A histidine on a helix of YbgA, an uncharacterized Escherichia coli protein, stands out in a site made largely of hydrophobic side chains and arginines. YbgA is the target here, and the binder is a 119-residue nanobody, numbered sequentially. All structures and binding effects described are computed, not measured.

Target sequence: MNLQRFDDSTLIRIFALHELHRLKEHGLTRGALLDYHSRYKLVFLAHSQPEYRKLGPFVADIHQWQNLDDYYNQYRQRVVVLLSHPANPRDHTNVLMHVQGYFRPHIDSTERQQLAALIDSYRRGEQPLLAPLMRIKHYMALYPDAWLSGQRYFELWPRVINLRHSGVL

Starting nanobody: EVQLVESGGGVVQPGRSLRLSCAASGFEVSGDFESWVRQAPGKGLEWIGDIDPDGEIDYNPSLKSLVTISRDDSTNTLYLQMNSLRAEDTAIYYCAKISFGSDDLDVLWGKGTLVTVSS

A model of the two together, with the target as the first chain:
């Protein structure tokens, strides 16, 4: 048995929790947790917007916590709950539509229309997720944005899709 | 060689409890992430829970009240305790070792142990 038997939610959870474990392993800090939370925003939104919204006040309160290990354990639990909601086409579409706005000042009206149509084709089940994803990654390379470049969403989802199809043994 | 061997499966009546074991050889269970998953007939894999190298356990929220994962480093064995079993808990139960490379995952699966919940 190999990695391709995992569903997408399991693979995303494994990557997300592994990175969180590495933060603790390398000396846990409030800054590292805040950076992790920021880099995972789009991943979280593709899984559960309601759980992401609940997490906001908890993250805003990080400086009020005396025991950072206790904070970490509760944060980790909230991430587990959030990622137990499978990502779905509607939530992915919402993420992709938000992200396309970052390119509006950089690409012409034809390119904007083509990107919007590709996202809508994904929403309707006519194109796989990788189609709008790779177009967005192309624009991210042409028009770098520090926040978008840091988003794990654009690293993890292509990897998960490739692992599912590659049959690595 | 490196392997995981599940045991403790069988036919069990509804409402009963069952403890599954996962014996590791060729590696230390405390060194990586380990996971319990199950696959009911005709279904995909369902995640039950993970244990990390520090011994921290995460459960699938839908199963959290029904299962307990533990690890005994001295016997190099993982355990899954299941309570109040129902027919929908009928599945092949697997343990898995999850190893991280640079940006890659590798998973070692056990052979699985069948649990049948039936009167």
């Amino acid at each position: 048995m190999n990695l391709q038997r995992f569903d997408d939610s399991t693979l995303i959870r494994i990557f997300a929790l592994h990175e969180l474990h590495r933060l603790k392993e390398h000396g846990l800090t409030r800054g590292a947790l805040l950076d992790y939370h920021s880099r995972y925003k789009l991943v979280f939104l593709a899984h559960s917007q309601p759980e992401y919204r609940k997490l906001g006040p908890f993250v805003a309160d990080i400086h009020q916590w005396q025991n950072l290990d206790d904070y970490y354990n509760q944060y980790r639990q909230r991430v587990v709950v959030l990622l137990s909601h499978p990502a779905n086409p509607r939530d992915h579409t919402n993420v992709l539509m938000h992200v396309q706005g970052y390119f509006r000042p950089h690409i012409d009206s034809t390119e904007r229309q083509q990107l919007a149509a590709l996202i809508d084709s994904y929403r309707r089940g006519e194109q796989p997720l990788l189609a709008p994803l790779m177009r967005i990654k192309h624009y991210m390379a042409l028009y770098p944005d520090a926040w978008l470049s840091g988003q794990r969403y654009f690293e993890l989802w292509p990897r998960v899709i490739n692992l599912r199809h590659s049959g690595v043994l | 060689e490196v392997q995981l061997v599940e045991s403790g499966g069988g036919v069990v009546q509804p409402g009963r409890s069952l403890r599954l074991s996962c014996a590791a050889s060729g590696f230390e269970v405390s060194g990586d992430f380990e996971s319990w998953v199950r696959q009911a007939p005709g279904k995909g894999l369902e995640w039950i829970g993970d244990i990390d190298p520090d011994g921290e356990i995460d459960y699938n929220p839908s199963l959290k009240s029904l299962v307990t994962i533990s690890r005994d480093d001295s016997t190099n064995t993982l355990y899954l305790q299941m309570n109040s079993l129902r027919a929908e808990d009928t599945a092949i139960y697997y343990c898995a070792k999850i190893s991280f490379g640079s940006d890659d995952l590798d998973v070692l699966w056990g052979k699985g142990t069948l649990v049948t919940v039936s009167s």

Initially, the binder's CDR2 meets that histidine, H21, and forms salt bridges to target R13 and R76. CDR3 covers target L3, F6, I14, F15 and H18, and framework residues extend the interface.

The first mutant, E56M, would probably bind far better. In CDR2, the glutamate only grazes target N73, whereas methionine lies against Y72, N73 and R76, suggesting that an uncharged, nonpolar chain suits this surface. Binder D54 also gains a hydrogen bond to target H21. The substitution is kept.

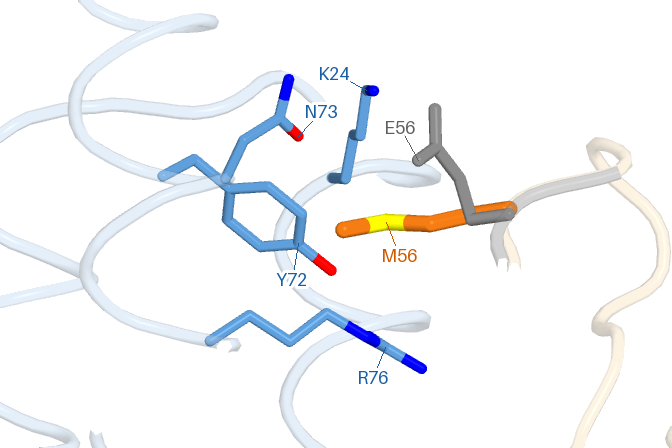
E56M beside target Y72, N73 and R76, with the old side chain gray, the new one orange and target residues blue. Only one of the repeated predictions is pictured each time, with dashes for its possible hydrogen bonds; only those that persist from model to model count as bonds in the text.

Swapping in F33M is predicted to strengthen binding, and it is carried forward. The CDR1 phenylalanine rests on target H18 and H21, while methionine finds no lasting contact. Binder D52 loses its salt bridge to target R76, and binder D54 its hydrogen bond. These losses do not explain the gain.

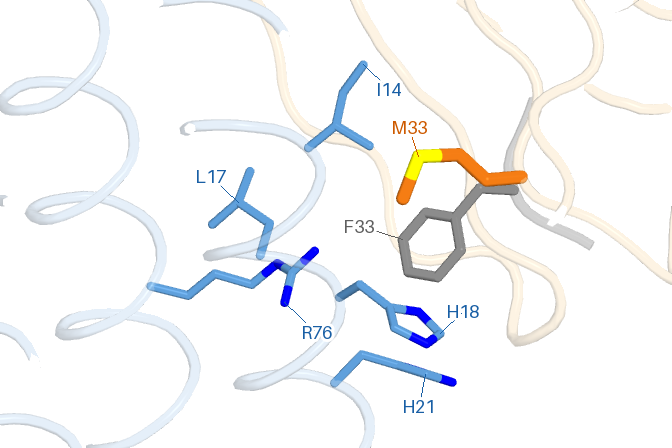
F33M near target I14, H18 and H21.

Between the best design so far and D52E+V107D, the predicted better binder is the former, by a wide margin. Binder position 52 trades a hydrogen bond to target H21 for packing. In CDR3, aspartate gives up valine's contact with target L3, though it pairs with R5. Charge beside hydrophobic residues may be costly, but this discarded pair cannot separate the two effects.

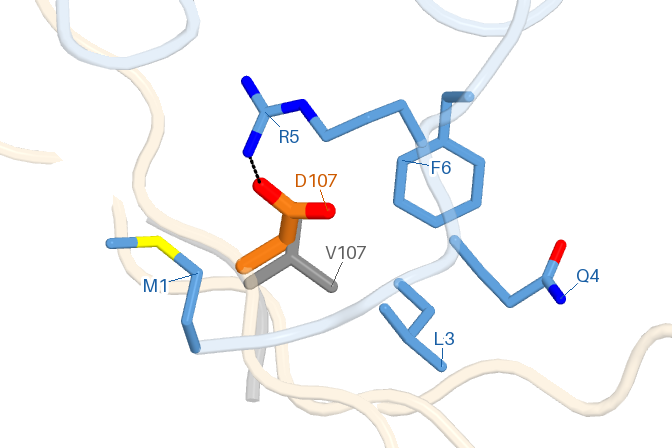
V107D among target L3, R5 and F6.

The computed effect of D104E is neutral, and it is not retained. Either acid at this CDR3 position merely brushes the target near L163, so extra length presumably has little to act on.

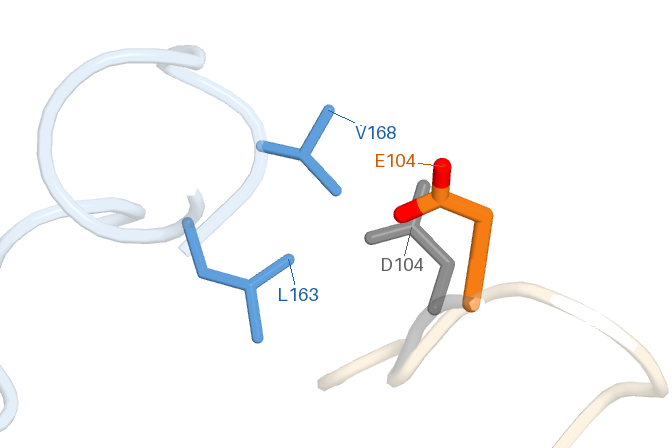
D104E near target L163 and V168.

D52E+S102G registers a slight predicted affinity gain, and both are kept. Glutamate again rests against target H21 in place of a hydrogen bond, while CDR3 position 102 has no persistent contact before or after. Binder M33 now reaches target I14, but neither substitution can be credited alone.

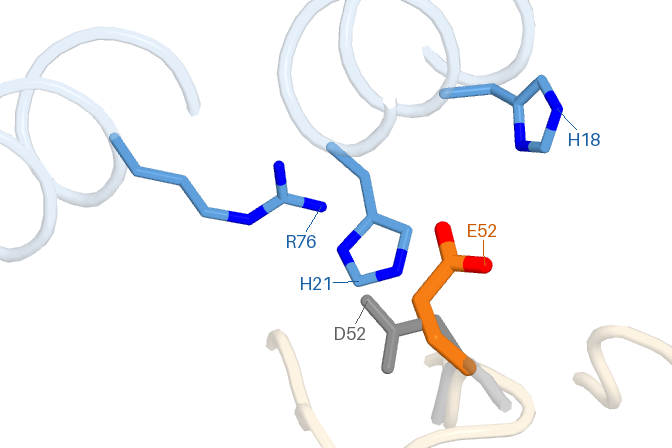
D52E with target H18, H21 and R76.

If M56L were made, binding would probably be unchanged, so methionine stays. Leucine retains the contact with target R76 but not those with H21, K24 and Y72. Nonpolar packing against R76 may suffice, although new CDR3 hydrogen bonds to target H165 could be compensating.

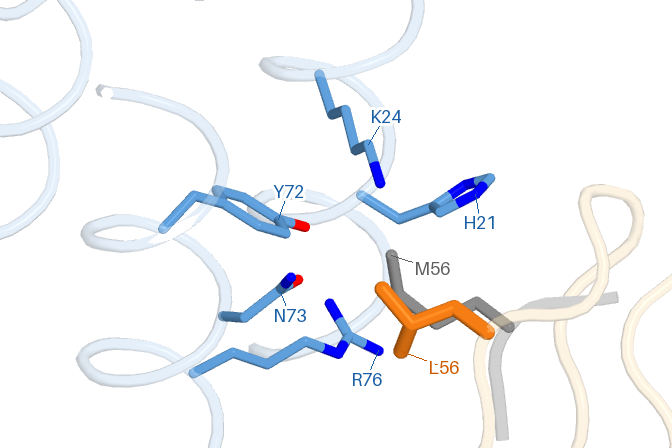
M56L beside target H21, K24, Y72 and R76.

Introducing E52D+L105V is expected to leave a slightly weaker binder, and the pair is dropped. Aspartate restores the hydrogen bond to target H21, and the smaller valine in CDR3 still touches target L3 and F15. Binder P61 loses target V80, but the cause of the decline is unclear.

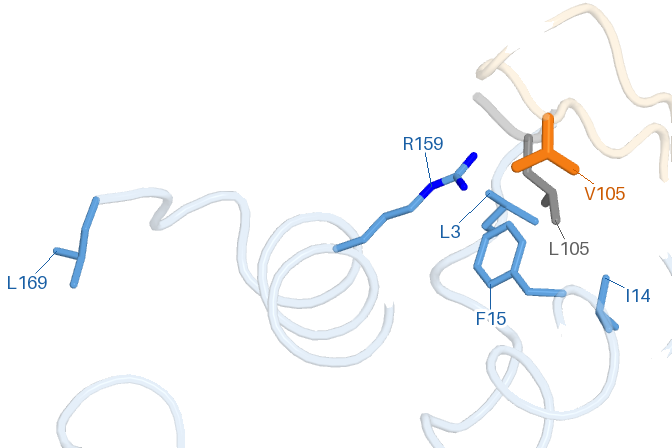
L105V against target L3, I14 and F15.

Of the best design so far and the I98W mutant, neither is predicted to bind better. Isoleucine in CDR3 contacts target F6 and I14, and tryptophan adds L3 and L11. Packing lost elsewhere, on target R5, Y72 and V80, may offset the broader coverage. Isoleucine remains.

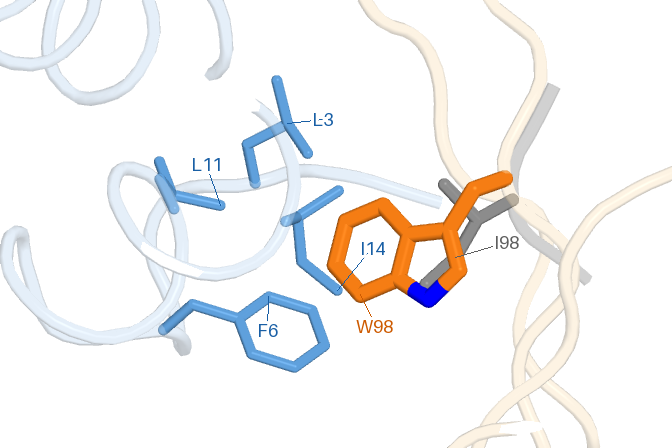
I98W among target L3, F6, L11 and I14.

The modelled effect of D103W+D104W is neutral, and neither is adopted. Binder position 103 exchanges its salt bridge with target R159 for a backbone hydrogen bond and extends its packing to L163. The second tryptophan only skims target F15 and L169, so much of the added bulk appears unused.

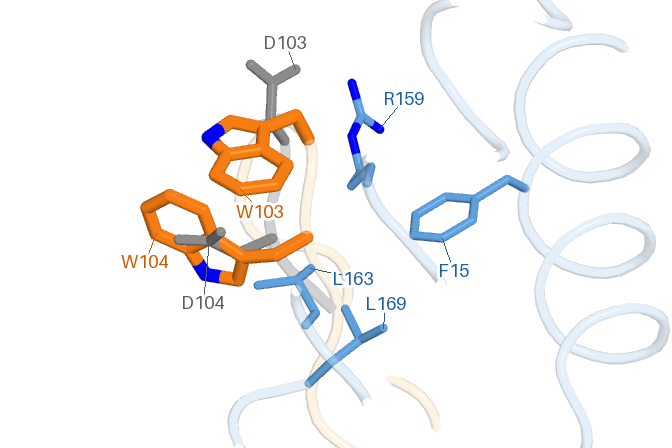
D103W+D104W near target F15, R159, L163 and L169.

E52Q comes with a small predicted gain in affinity and is carried forward. Glutamine leans on target H21 just as glutamate does. Since the two are similar in shape, removal of the charge may be responsible, though no contact changes to confirm this.

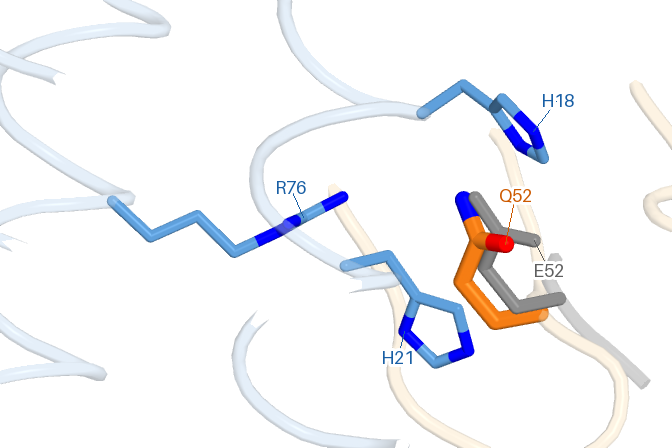
E52Q beside target H18, H21 and R76.

With D103Y, binding would probably stay the same, and aspartate is retained. Tyrosine forfeits the salt bridge and scarcely reaches target R159, which suggests that this ion pair contributes little.

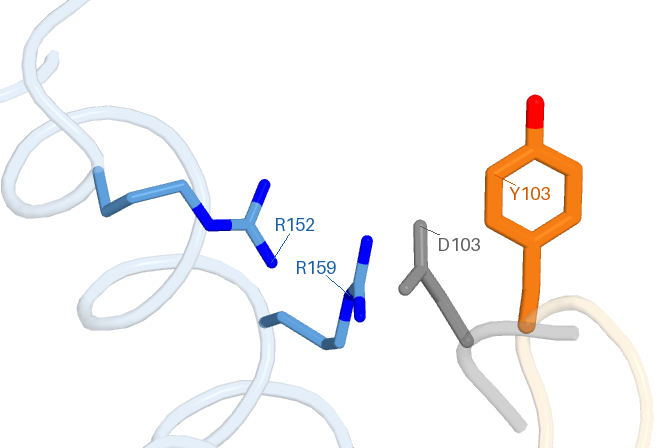
D103Y near target R152 and R159.

Swapping in V107D alone is predicted to give a far weaker binder, and it is rejected. Valine sits against target L3 and F6; aspartate stays on L3 and bonds to its backbone, but loses F6. Stripping water from a carboxylate in this hydrophobic patch is the likely penalty, which would also account for the earlier D52E+V107D result.

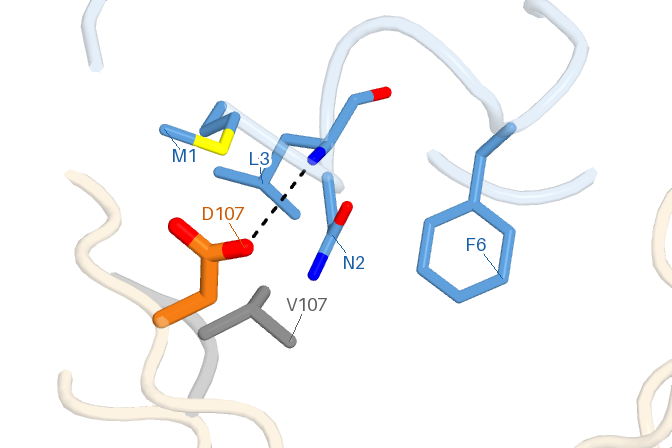
V107D with target M1, N2, L3 and F6.

Between the best design so far and F100S, prediction strongly favors the former. The CDR3 phenylalanine spans target I14, F15 and H18, while serine reaches only H18. The ring's hydrophobic cover of this helix seems to be a major support, and it stays.

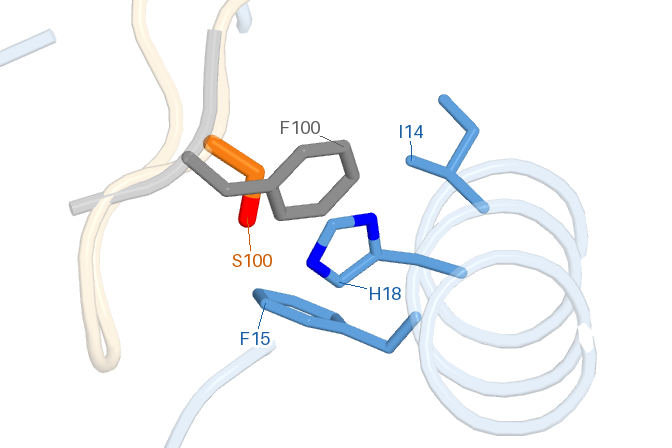
F100S against target I14, F15 and H18.

The expected effect of Q52S is neutral, so glutamine remains. The shorter serine hardly meets target H21, implying that close packing from this position is dispensable.

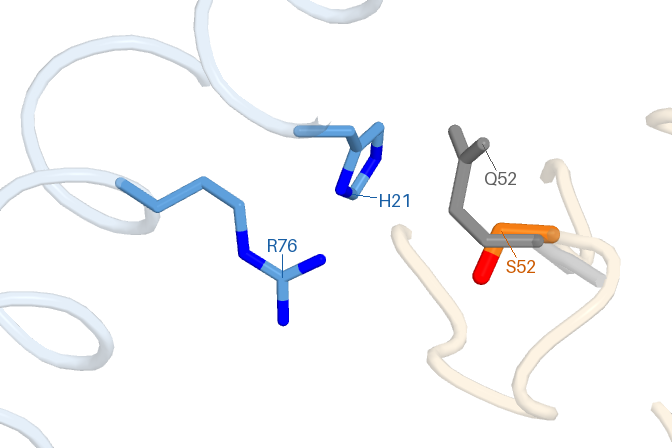
Q52S near target H21 and R76.

F100Y registers no appreciable change in predicted affinity and is not kept. Tyrosine loses target F15 but holds I14 and H18, adding a hydrogen bond to the I14 backbone. Set beside the serine result, this points to the aromatic ring as the important feature.

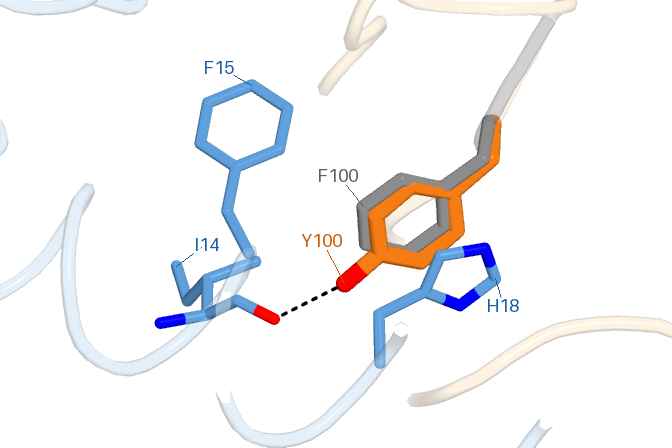
F100Y with target I14, F15 and H18.

If D54H were made, binding would probably be compromised, so aspartate stays. Both CDR2 side chains touch target H21, and histidine adds packing and a hydrogen bond to target E25. Those additions do not explain the decline, which may instead reflect binder Y94 and L105 parting from target R5 and L3, respectively.

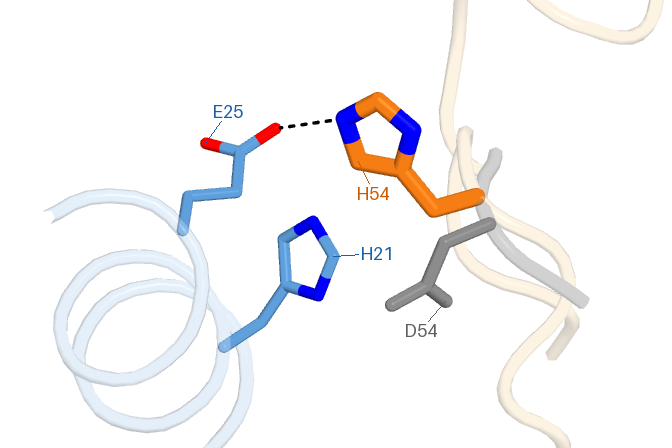
D54H beside target H21 and E25.

Introducing Q52Y is expected to leave an equally good binder, and it is not adopted. Tyrosine preserves the contact with target H21 and adds a hydrogen bond to R76. Binder D50, however, loses its salt bridge to target R13, possibly cancelling any benefit.

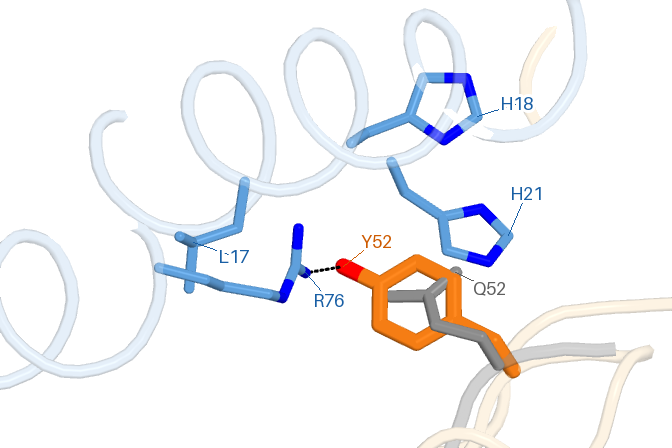
Q52Y among target L17, H18, H21 and R76.

The best design overall is F33M+D52Q+E56M+S102G relative to the start. It is predicted to bind far better than the starting nanobody, and its interface is modelled with confidence.

Final nanobody: EVQLVESGGGVVQPGRSLRLSCAASGFEVSGDMESWVRQAPGKGLEWIGDIQPDGMIDYNPSLKSLVTISRDDSTNTLYLQMNSLRAEDTAIYYCAKISFGGDDLDVLWGKGTLVTVSS

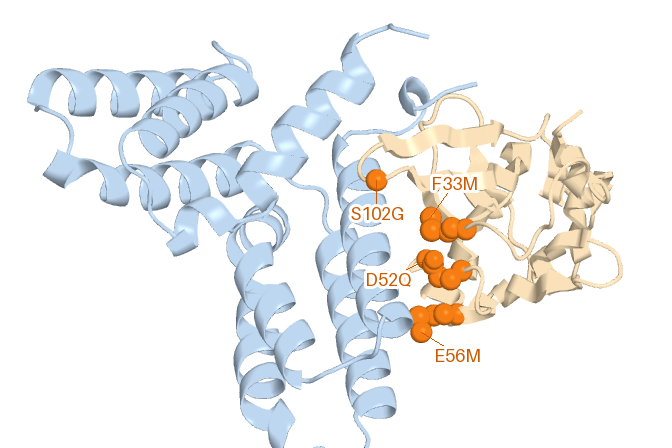
The final complex, with the target pale blue, the binder pale orange and side chains that differ from the start as orange spheres.

The predictions favor a binder that covers the target's hydrophobic patch with CDR3. The clearest preferences are an aromatic ring at binder position 100, over target I14 and H18, and a nonpolar residue such as valine at binder position 107, against target L3 and F6. Binder I98, L105 and W109 complete this cover. In CDR2, the predictions prefer methionine or leucine to glutamate at position 56, beside target R76. Binder position 52 accepts neutral residues of very different sizes, and position 33 does better with methionine than phenylalanine. Binder D50 and D58 pair with target R13 and R76, although neither is tested by substitution.

The changes to avoid in the binder, by these predictions, are aspartate at 107, loss of the ring at 100 and histidine at 54. Extra bulk at 98, 103 or 104 brings no computed benefit, so a larger contact surface alone is a poor guide to a better design.